Nanobody variants against a Methanofollis PBS lyase

A small alanine on a target helix sits at the centre of this site, where the binder's loops converge. The target is a PBS lyase from Methanofollis, possibly a single domain of it, and the binder is a 115-residue nanobody. None of these designs has been made or assayed; structures and binding effects alike are computed.

Target sequence: MDESISSLIRALSDPDIEKRHAAEDAIVSMGEGAIMPLIEVLAGDGTESFRWYVARILARIGVTAIKPLIMTMVVNDDPVFRRYAAAALGSMGETAVEPLIAVFSSEDRELRGFAMLALCRIGKPAIESLKRLSACDDDVLKSCASLTLWKMGEEGIGGLVESIEQEETT

Starting design: QLQLVESGGGLVQAGGSMRLSCAASRNVKINSVGWHRQAPGKQRELVAKILGDIPYYADSVKGRFTISRDNTKNTVYLQMNSLKVEDTAVYYCAAFVVSEYRSYWGQGTQVTVSS

Folding the sequences together gives this model.
């Protein structure tokens, strides 16, 4: 029986939903060995719905996919790829917060934007870190954090207001 | 209160080589670290940076400069080869520490390339 990653990836498009789910579970069980093949699919010519599904599978693999996703976002400036990579990172929760904040130090404005998108999708777990960063001395880091808090809605705006008030008292 | 201390600068002839070092005063995770430079009358510009494990280089130094990091010594290096007069500048080490929510800058080291 062919258990190669290529065979499992093909099965993700099977008409039978149970076969698709079984392939997904098998890929997640492979862990690190599946990451680069999935990223290559994500960067390829697949449909948007298929690439979104692959991004969700990368998110299920979890922490070990974070560095490979970010490294590929750095070298691949295709905004469609970057959007799905950000969606994968954004679905991983708190574990992706620090690596995504590190991306704010990039000179690539568009890449910083996709890190903000991912942090917005993480939501509440990112607020305390973004609040602290929005009070820092670096104009670019402050702007990235503040804009991300604004995009997160009422809870983010509350964090931004607190950051401004703390800055004034120091 | 992370301190970054640059060393290795000085005077060198065009075509020569030089290695800059940047030592961090504490053992803390530095998420991004690199080198900027400022020539007289010009704006500060990025030279090279490591973000996570990924090196970046300004177009003007690609193929001539190499950034590297020794985590056991909390030190970042900039190997500068085939130096040109236009590389003359004050070189600054800069680090972003996410856990401290701030960037740190060194005091700078002068590099002078004579023709």
């Amino acid at each position: 029986m062919d258990e190669s990653i290529s065979s499992l990836i093909r099965a993700l498009s099977d008409p039978d939903i149970e076969k698709r789910h079984a392939a997904e579970d098998a890929i997640v069980s492979m862990g690190e060995g599946a990451i680069m093949p999935l990223i290559e699919v994500l960067a390829g010519d697949g449909t948007e719905s298929f690439r979104w599904y692959v991004a969700r599978i990368l998110a299920r693999i979890g922490v070990t996919a974070i560095k490979p996703l970010i490294m590929t976002m750095v070298v691949n400036d295709d905004p469609v790829f970057r959007r799905y990579a950000a969606a994968a990172l954004g679905s991983m929760g708190e574990t992706a917060v620090e690596p995504l904040i590190a991306v704010f130090s990039s000179e690539d404005r568009e890449l910083r934007g996709f890190a903000m998108l991912a942090l917005c999708r993480i939501g509440k777990p990112a607020i305390e870190s973004l609040k602290r960063l929005s009070a820092c001395d670096d104009d670019v880091l402050k702007s990235c954090a503040s804009l991300t808090l604004w995009k997160m809605g009422e809870e983010g705006i509350g964090g931004l207001v607190e950051s401004i008030e703390q800055e004034e008292t120091t | 209160q992370l301190q970054l201390v640059e060393s290795g600068g000085g005077l060198v002839q065009a075509g020569g080589s030089m290695r800059l070092s940047c030592a961090a005063s504490r053992n803390v995770k530095i998420n991004s670290v690199g080198w900027h430079r400022q020539a007289p009358g010009k704006q500060r510009e990025l030279v090279a940076k490591i973000l996570g494990d990924i090196p970046y280089y300004a177009d003007s130094v690609k193929g001539r400069f190499t950034i590297s990091r020794d985590n056991t010594k909390n030190t970042v290096y900039l190997q500068m080869n085939s130096l040109k007069v236009e590389d003359t500048a004050v070189y600054y080490c800069a680090a972003f520490v996410v856990s401290e929510y701030r960037s740190y800058w060194g005091q700078g080291t002068q590099v002078t390339v004579s023709s």

Numbering runs sequentially along each chain, not by an antibody scheme. The central alanine is target A102, touched at the start by binder N31 in CDR1, L51 in CDR2, and F96 and V98 in CDR3. Each design adds one binder mutation to the current lead, initially the starting design, and is compared with it.

Flag on D to K at position 53: a large predicted affinity loss. In CDR2, D53 forms a salt bridge with target K67, and the lysine variant has no reliable modelled placement. Facing one positive charge with another probably turns attraction into repulsion. D53 stays.

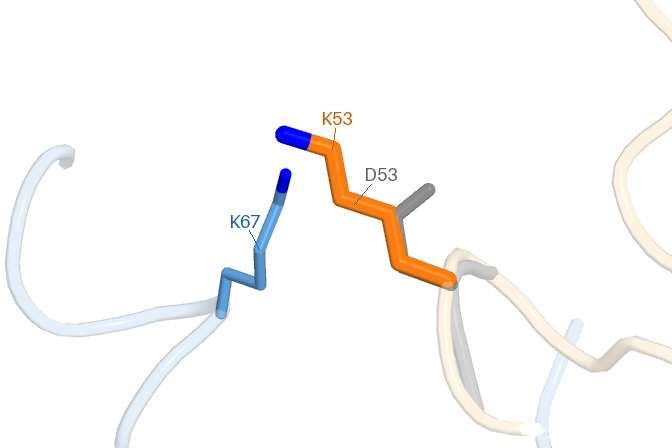
D to K at position 53, laid onto the earlier pose, with the old side chain gray, the new one orange and target K67 blue. These views use one predicted model apiece and draw its polar contacts as dashes; only those that persist from model to model count as bonds in the text.

Here is the call for G to L at position 52: predicted binding is sharply up. Glycine at this CDR2 position makes no steady contact, whereas leucine rests against target I70, P99 and A102. It appears to cover a nonpolar patch between helices that glycine leaves open. This design becomes the current lead, and L52 is carried forward.

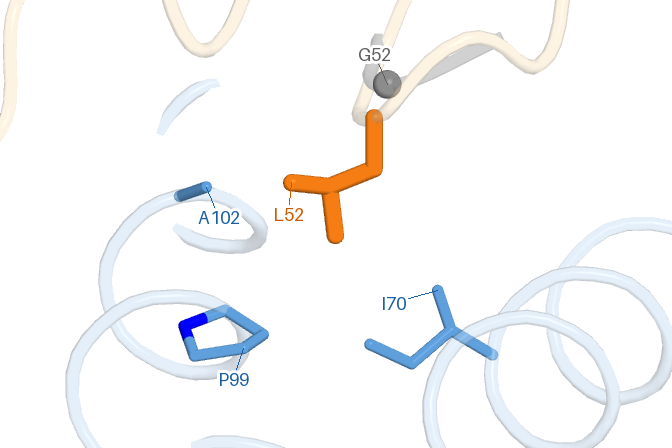
G to L at position 52, with target I70, P99 and A102.

Flagging V to T at position 98: predicted to be much looser than the current lead. Binder V98 lies against target E98, I101 and A102, and with threonine the complex becomes uncertain. The two side chains are nearly the same shape, so the likely cost is a hydroxyl where a methyl group sat against the helix. Valine is kept.

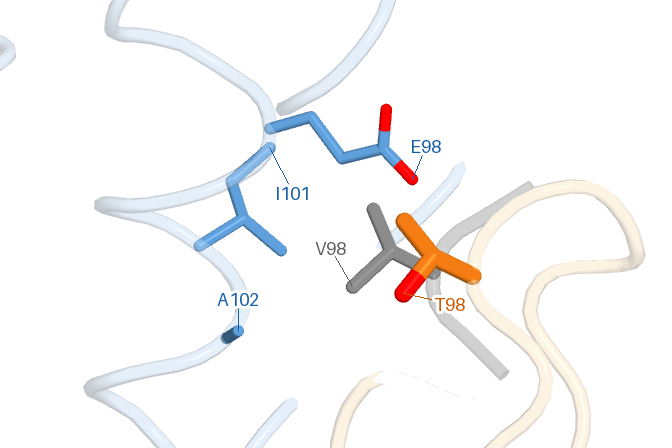
V to T at position 98, with target E98, I101 and A102.

Note re S to L at position 32: it is expected to weaken affinity greatly. S32 in CDR1 hydrogen-bonds to target S105. The variant gives no trustworthy arrangement to inspect, but a leucine side chain cannot make that bond and may be too bulky for the space. The current lead is unchanged.

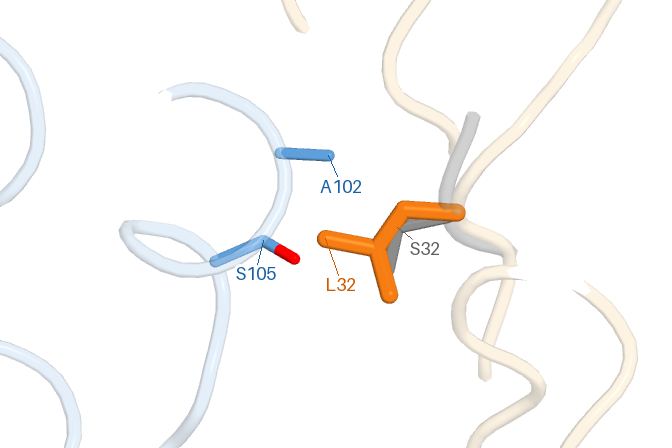
S to L at position 32, laid onto the earlier pose, with target A102 and S105.

So, L to T at position 51 versus the current lead: the variant is modelled to bind far more weakly. Leucine covers target A102 and V103. Threonine instead touches target S105 and S106 and hydrogen-bonds to the S105 backbone. Binder K49 picks up packing against target E107, and binder L52 against target V74 and V103.

CDR1, however, loses the K29 salt bridge and N31 hydrogen bond to target E98, along with the S32 hydrogen bond to target S105. The binder seems to shift, and its new contacts apparently do not repay those losses. L51 stays.

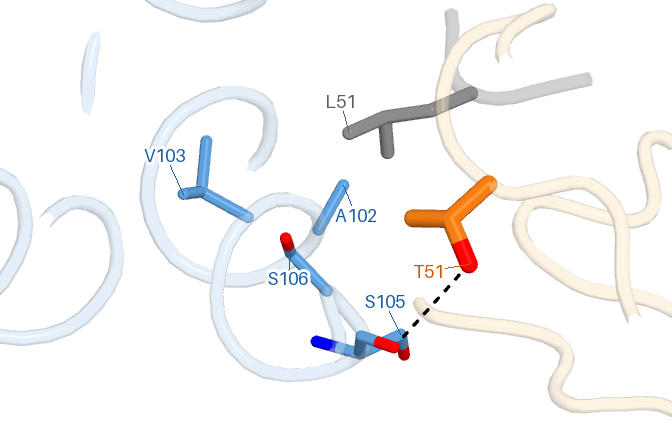
L to T at position 51, with target A102, V103, S105 and S106.

The sequence containing L to G at position 51 is predicted to bind much more loosely, and is set aside. Glycine removes the side chain that meets target A102 and V103, and no dependable binding mode emerges. Together with the threonine result, this suggests that the position needs nonpolar bulk.

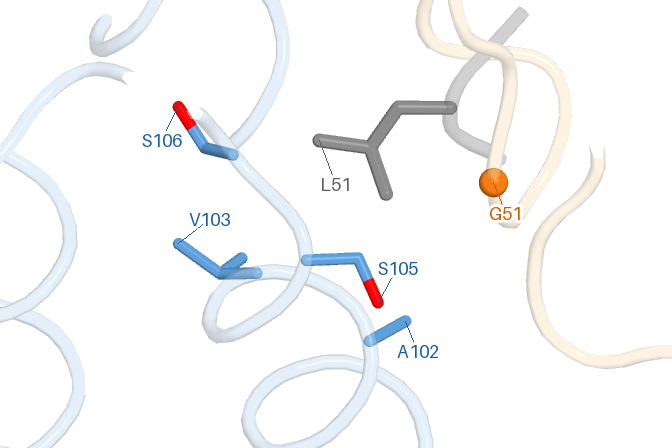
L to G at position 51, with target A102, V103, S105 and S106.

Flag on Y to W at position 101: a large computed affinity loss. Binder Y101 in CDR3 lies against target S129, R132 and L133 and hydrogen-bonds to S129. Tryptophan keeps R132 and L133 but loses S129 altogether. The tyrosine hydroxyl probably matters, though the larger ring may also fit less well. Tyrosine is retained.

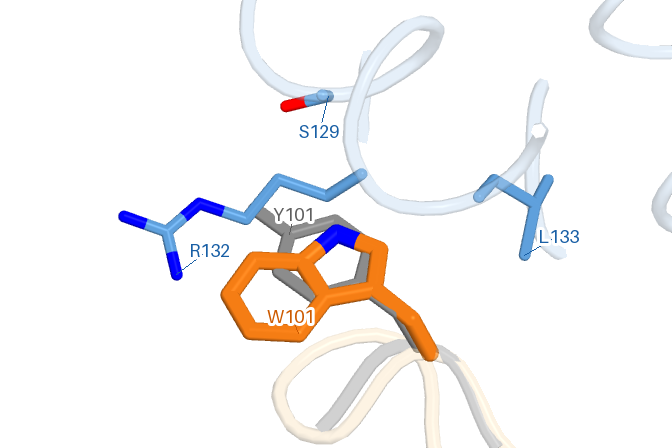
Y to W at position 101, with target S129, R132 and L133.

Here is the call for F to S at position 96: predicted binding is far down. F96 in CDR3 nestles among target I101, A102, S105, L133 and L141, a mostly hydrophobic pocket. The serine variant cannot be placed with confidence, presumably because a small polar group leaves that pocket empty. It is dropped.

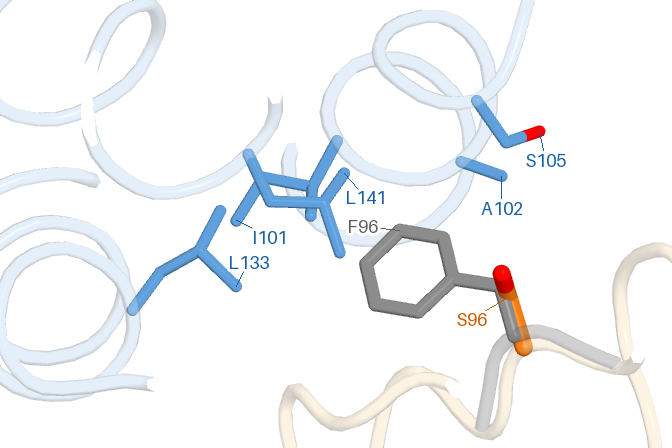
F to S at position 96, laid onto the earlier pose, with target I101, A102, S105, L133 and L141.

Flagging F to E at position 96: expected to be far looser than the current lead, which stands. The ring's contacts give way to an unresolved interface. Glutamate reaches further than serine, but would have to shed water and bury a charge among target I101, L133 and L141, which is likely costly.

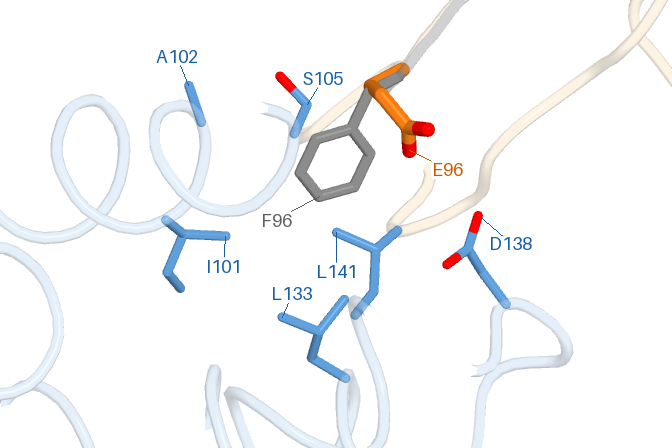
F to E at position 96, laid onto the earlier pose, with target I101, L133, D138 and L141.

Note re F to W at position 96: it strongly weakens predicted affinity. Tryptophan is aromatic and largely nonpolar, yet the model finds no convincing way to seat this variant. The pocket that holds phenylalanine may be too small for a fused double ring. The mutation is not kept.

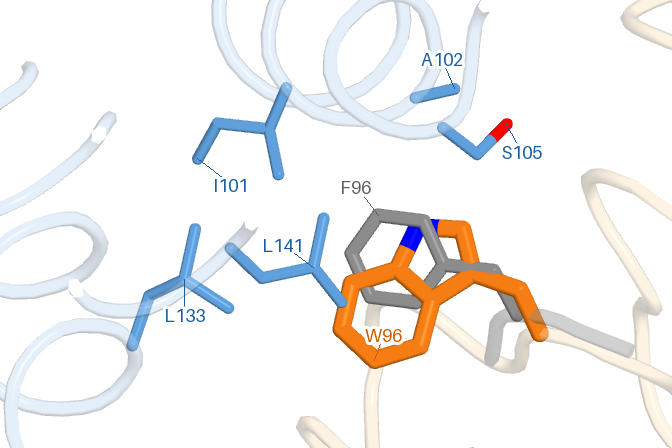
F to W at position 96, with target I101, A102, S105, L133 and L141.

So, F to I at position 96 versus the current lead: the variant is predicted to bind more weakly, though the drop is less severe than for the preceding replacements. Isoleucine still touches target S105 and L141 but loses I101, A102 and L133. Elsewhere, binder S103 gains contact with target D138. The smaller, branched side chain seems to fill only part of the pocket. F96 stays.

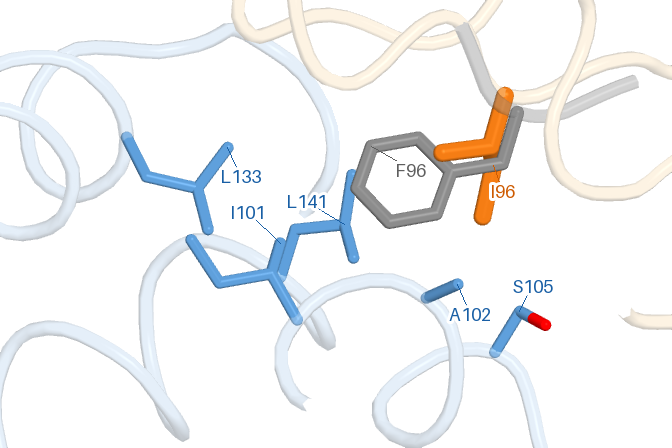
F to I at position 96, with target I101, A102, S105, L133 and L141.

The sequence containing L to E at position 52 binds more loosely in the prediction. Leucine spans target I70, P99 and A102, while glutamate holds on to A102 alone. A carboxylate is probably a poor partner for this nonpolar patch, and the current lead keeps its leucine.

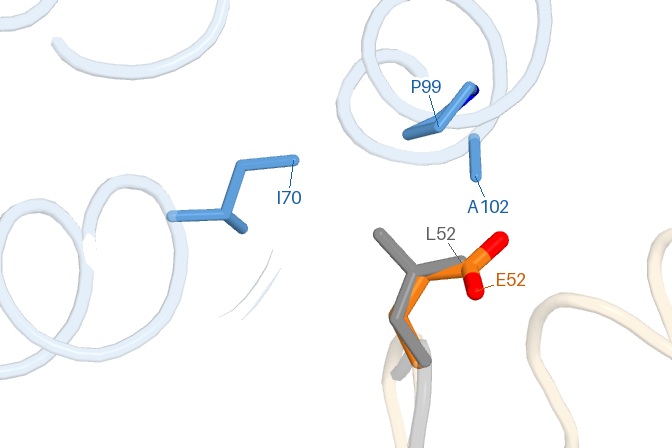
L to E at position 52, with target I70, P99 and A102.

Flag on L to M at position 52: predicted affinity is about the same. Methionine keeps target I70 and P99 but not A102. Nearby, binder L51 trades target V103 for S106, and binder Y56 gains contact with target E107. A flexible hydrophobic chain of similar size seems an adequate substitute, but with no clear advantage it does not displace L52.

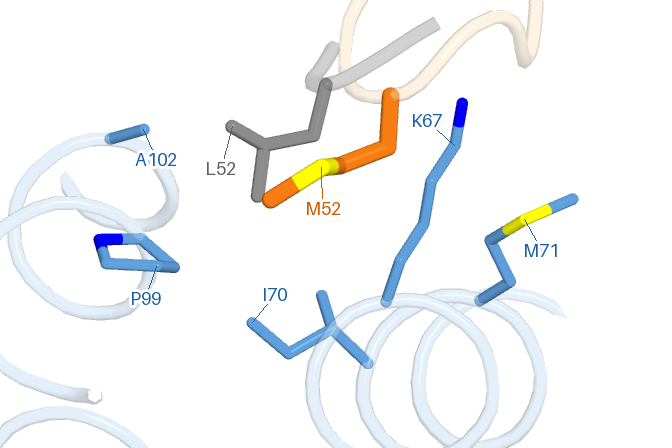
L to M at position 52, with target K67, I70, M71, P99 and A102.

Here is the call for L to R at position 52: computed binding is steeply down. No credible complex replaces the one in which leucine meets target I70, P99 and A102. Arginine would bring a long, charged side chain to a nonpolar surface near target K67, so both size and charge may count against it. It is not carried forward.

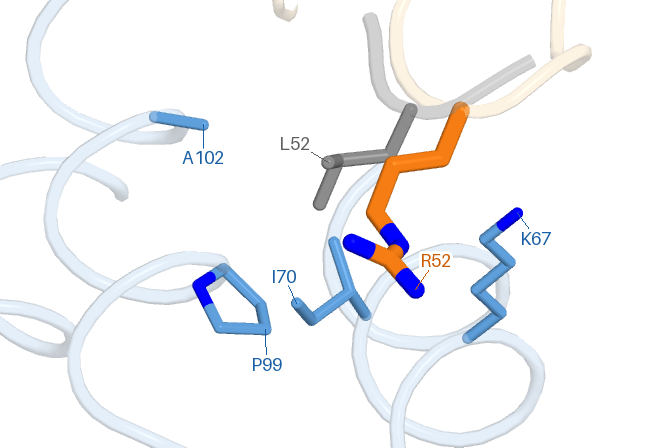
L to R at position 52, laid onto the earlier pose, with target K67, I70, P99 and A102.

Flagging V to Y at position 98: modelled as much looser than the current lead. Valine fits against target E98, I101 and A102, whereas the tyrosine variant's position on the target is left in doubt. A large ring plausibly crowds the helix and holds CDR3 away from it. Binder V98 remains.

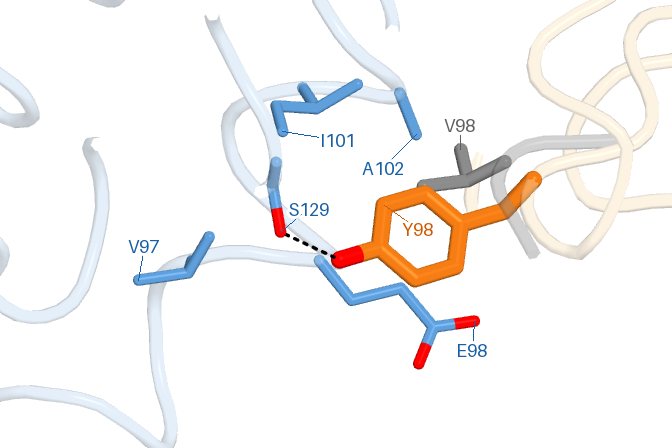
V to Y at position 98, with target V97, E98, I101, A102 and S129.

Note re Y to L at position 56: it improves predicted affinity. Y56 in CDR2 contacts target V74 in the starting design, but in the current lead it only grazes target S105, S106 and E107. Leucine settles against V74, and this aliphatic pairing is probably worth more than a ring skimming polar residues. This design becomes the current lead, carrying both L52 and L56.

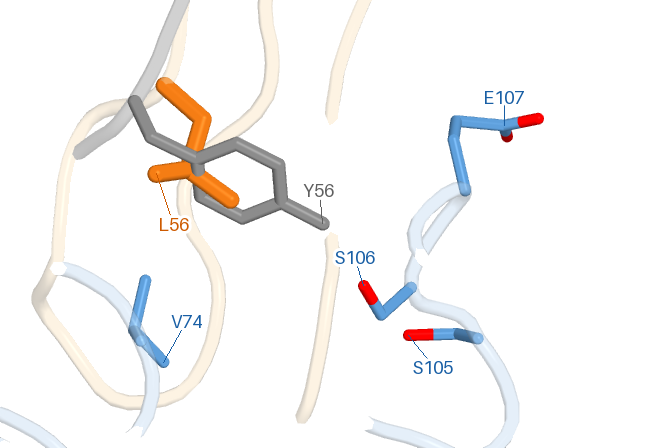
Y to L at position 56, with target V74, S105, S106 and E107.

So, V to I at position 98 versus the current lead: the variant is expected to bind far more weakly. Isoleucine touches target E98, I101 and A102 just as valine does, so the local contacts do not explain the result. Further off, binder N31 loses its hydrogen bond to target E98 and its contact with A102, and binder I54 loses target V74. The extra carbon may nudge the other loops out of position. Valine stays.

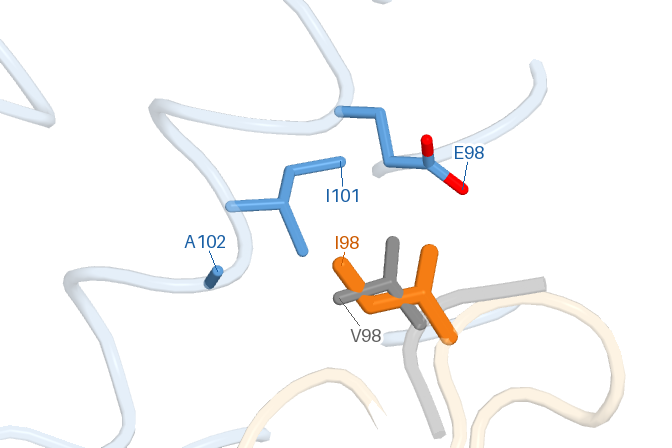
V to I at position 98, with target E98, I101 and A102.

The best design overall combines G to L at position 52 with Y to L at position 56. It is predicted to bind far better than the start, and its interface is modelled with confidence. It also shows hydrogen bonds absent at the start, from binder Y101 to target S129 and from binder S103 to target D138, although neither binder residue is mutated.

Final design: QLQLVESGGGLVQAGGSMRLSCAASRNVKINSVGWHRQAPGKQRELVAKILLDIPLYADSVKGRFTISRDNTKNTVYLQMNSLKVEDTAVYYCAAFVVSEYRSYWGQGTQVTVSS

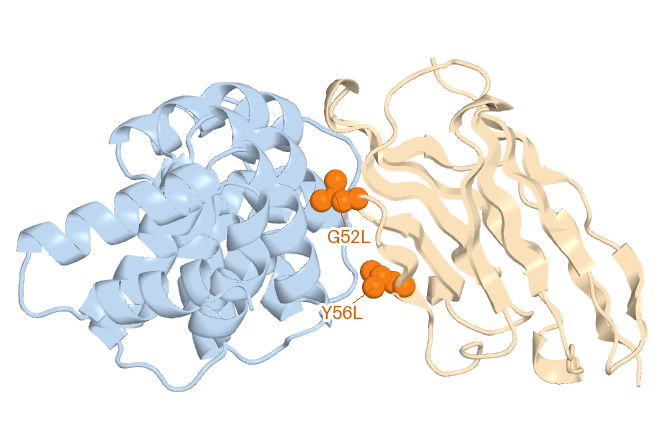
The whole final complex, with the target pale blue, the binder pale orange and the side chains that differ from the start as orange spheres.

The predictions favor a binder that covers the nonpolar surface around target A102 with closely fitted side chains. In CDR3, that means phenylalanine at 96 for the pocket lined by target I101, L133 and L141, valine at 98 against the helix, and tyrosine at 101 reaching target S129. In CDR2, it means leucine at 51, leucine or methionine at 52 over target I70 and P99, and leucine at 56 joining I54 on target V74.

Around this core, the favored designs keep their polar pairings: binder D53 with target K67, binder S32 with target S105, binder K29 and N31 with target E98, and binder K49 with target E107. The case for binder K29, N31, K49 and I54 rests on modelled contacts alone, since they are not varied. The predictions argue against a positive charge at 53, either charge or glycine at 52, a bulky nonpolar group at 32, and small or polar residues at 51 and 96. They also discourage added bulk at 96, 98 and 101, even when the replacement looks chemically conservative.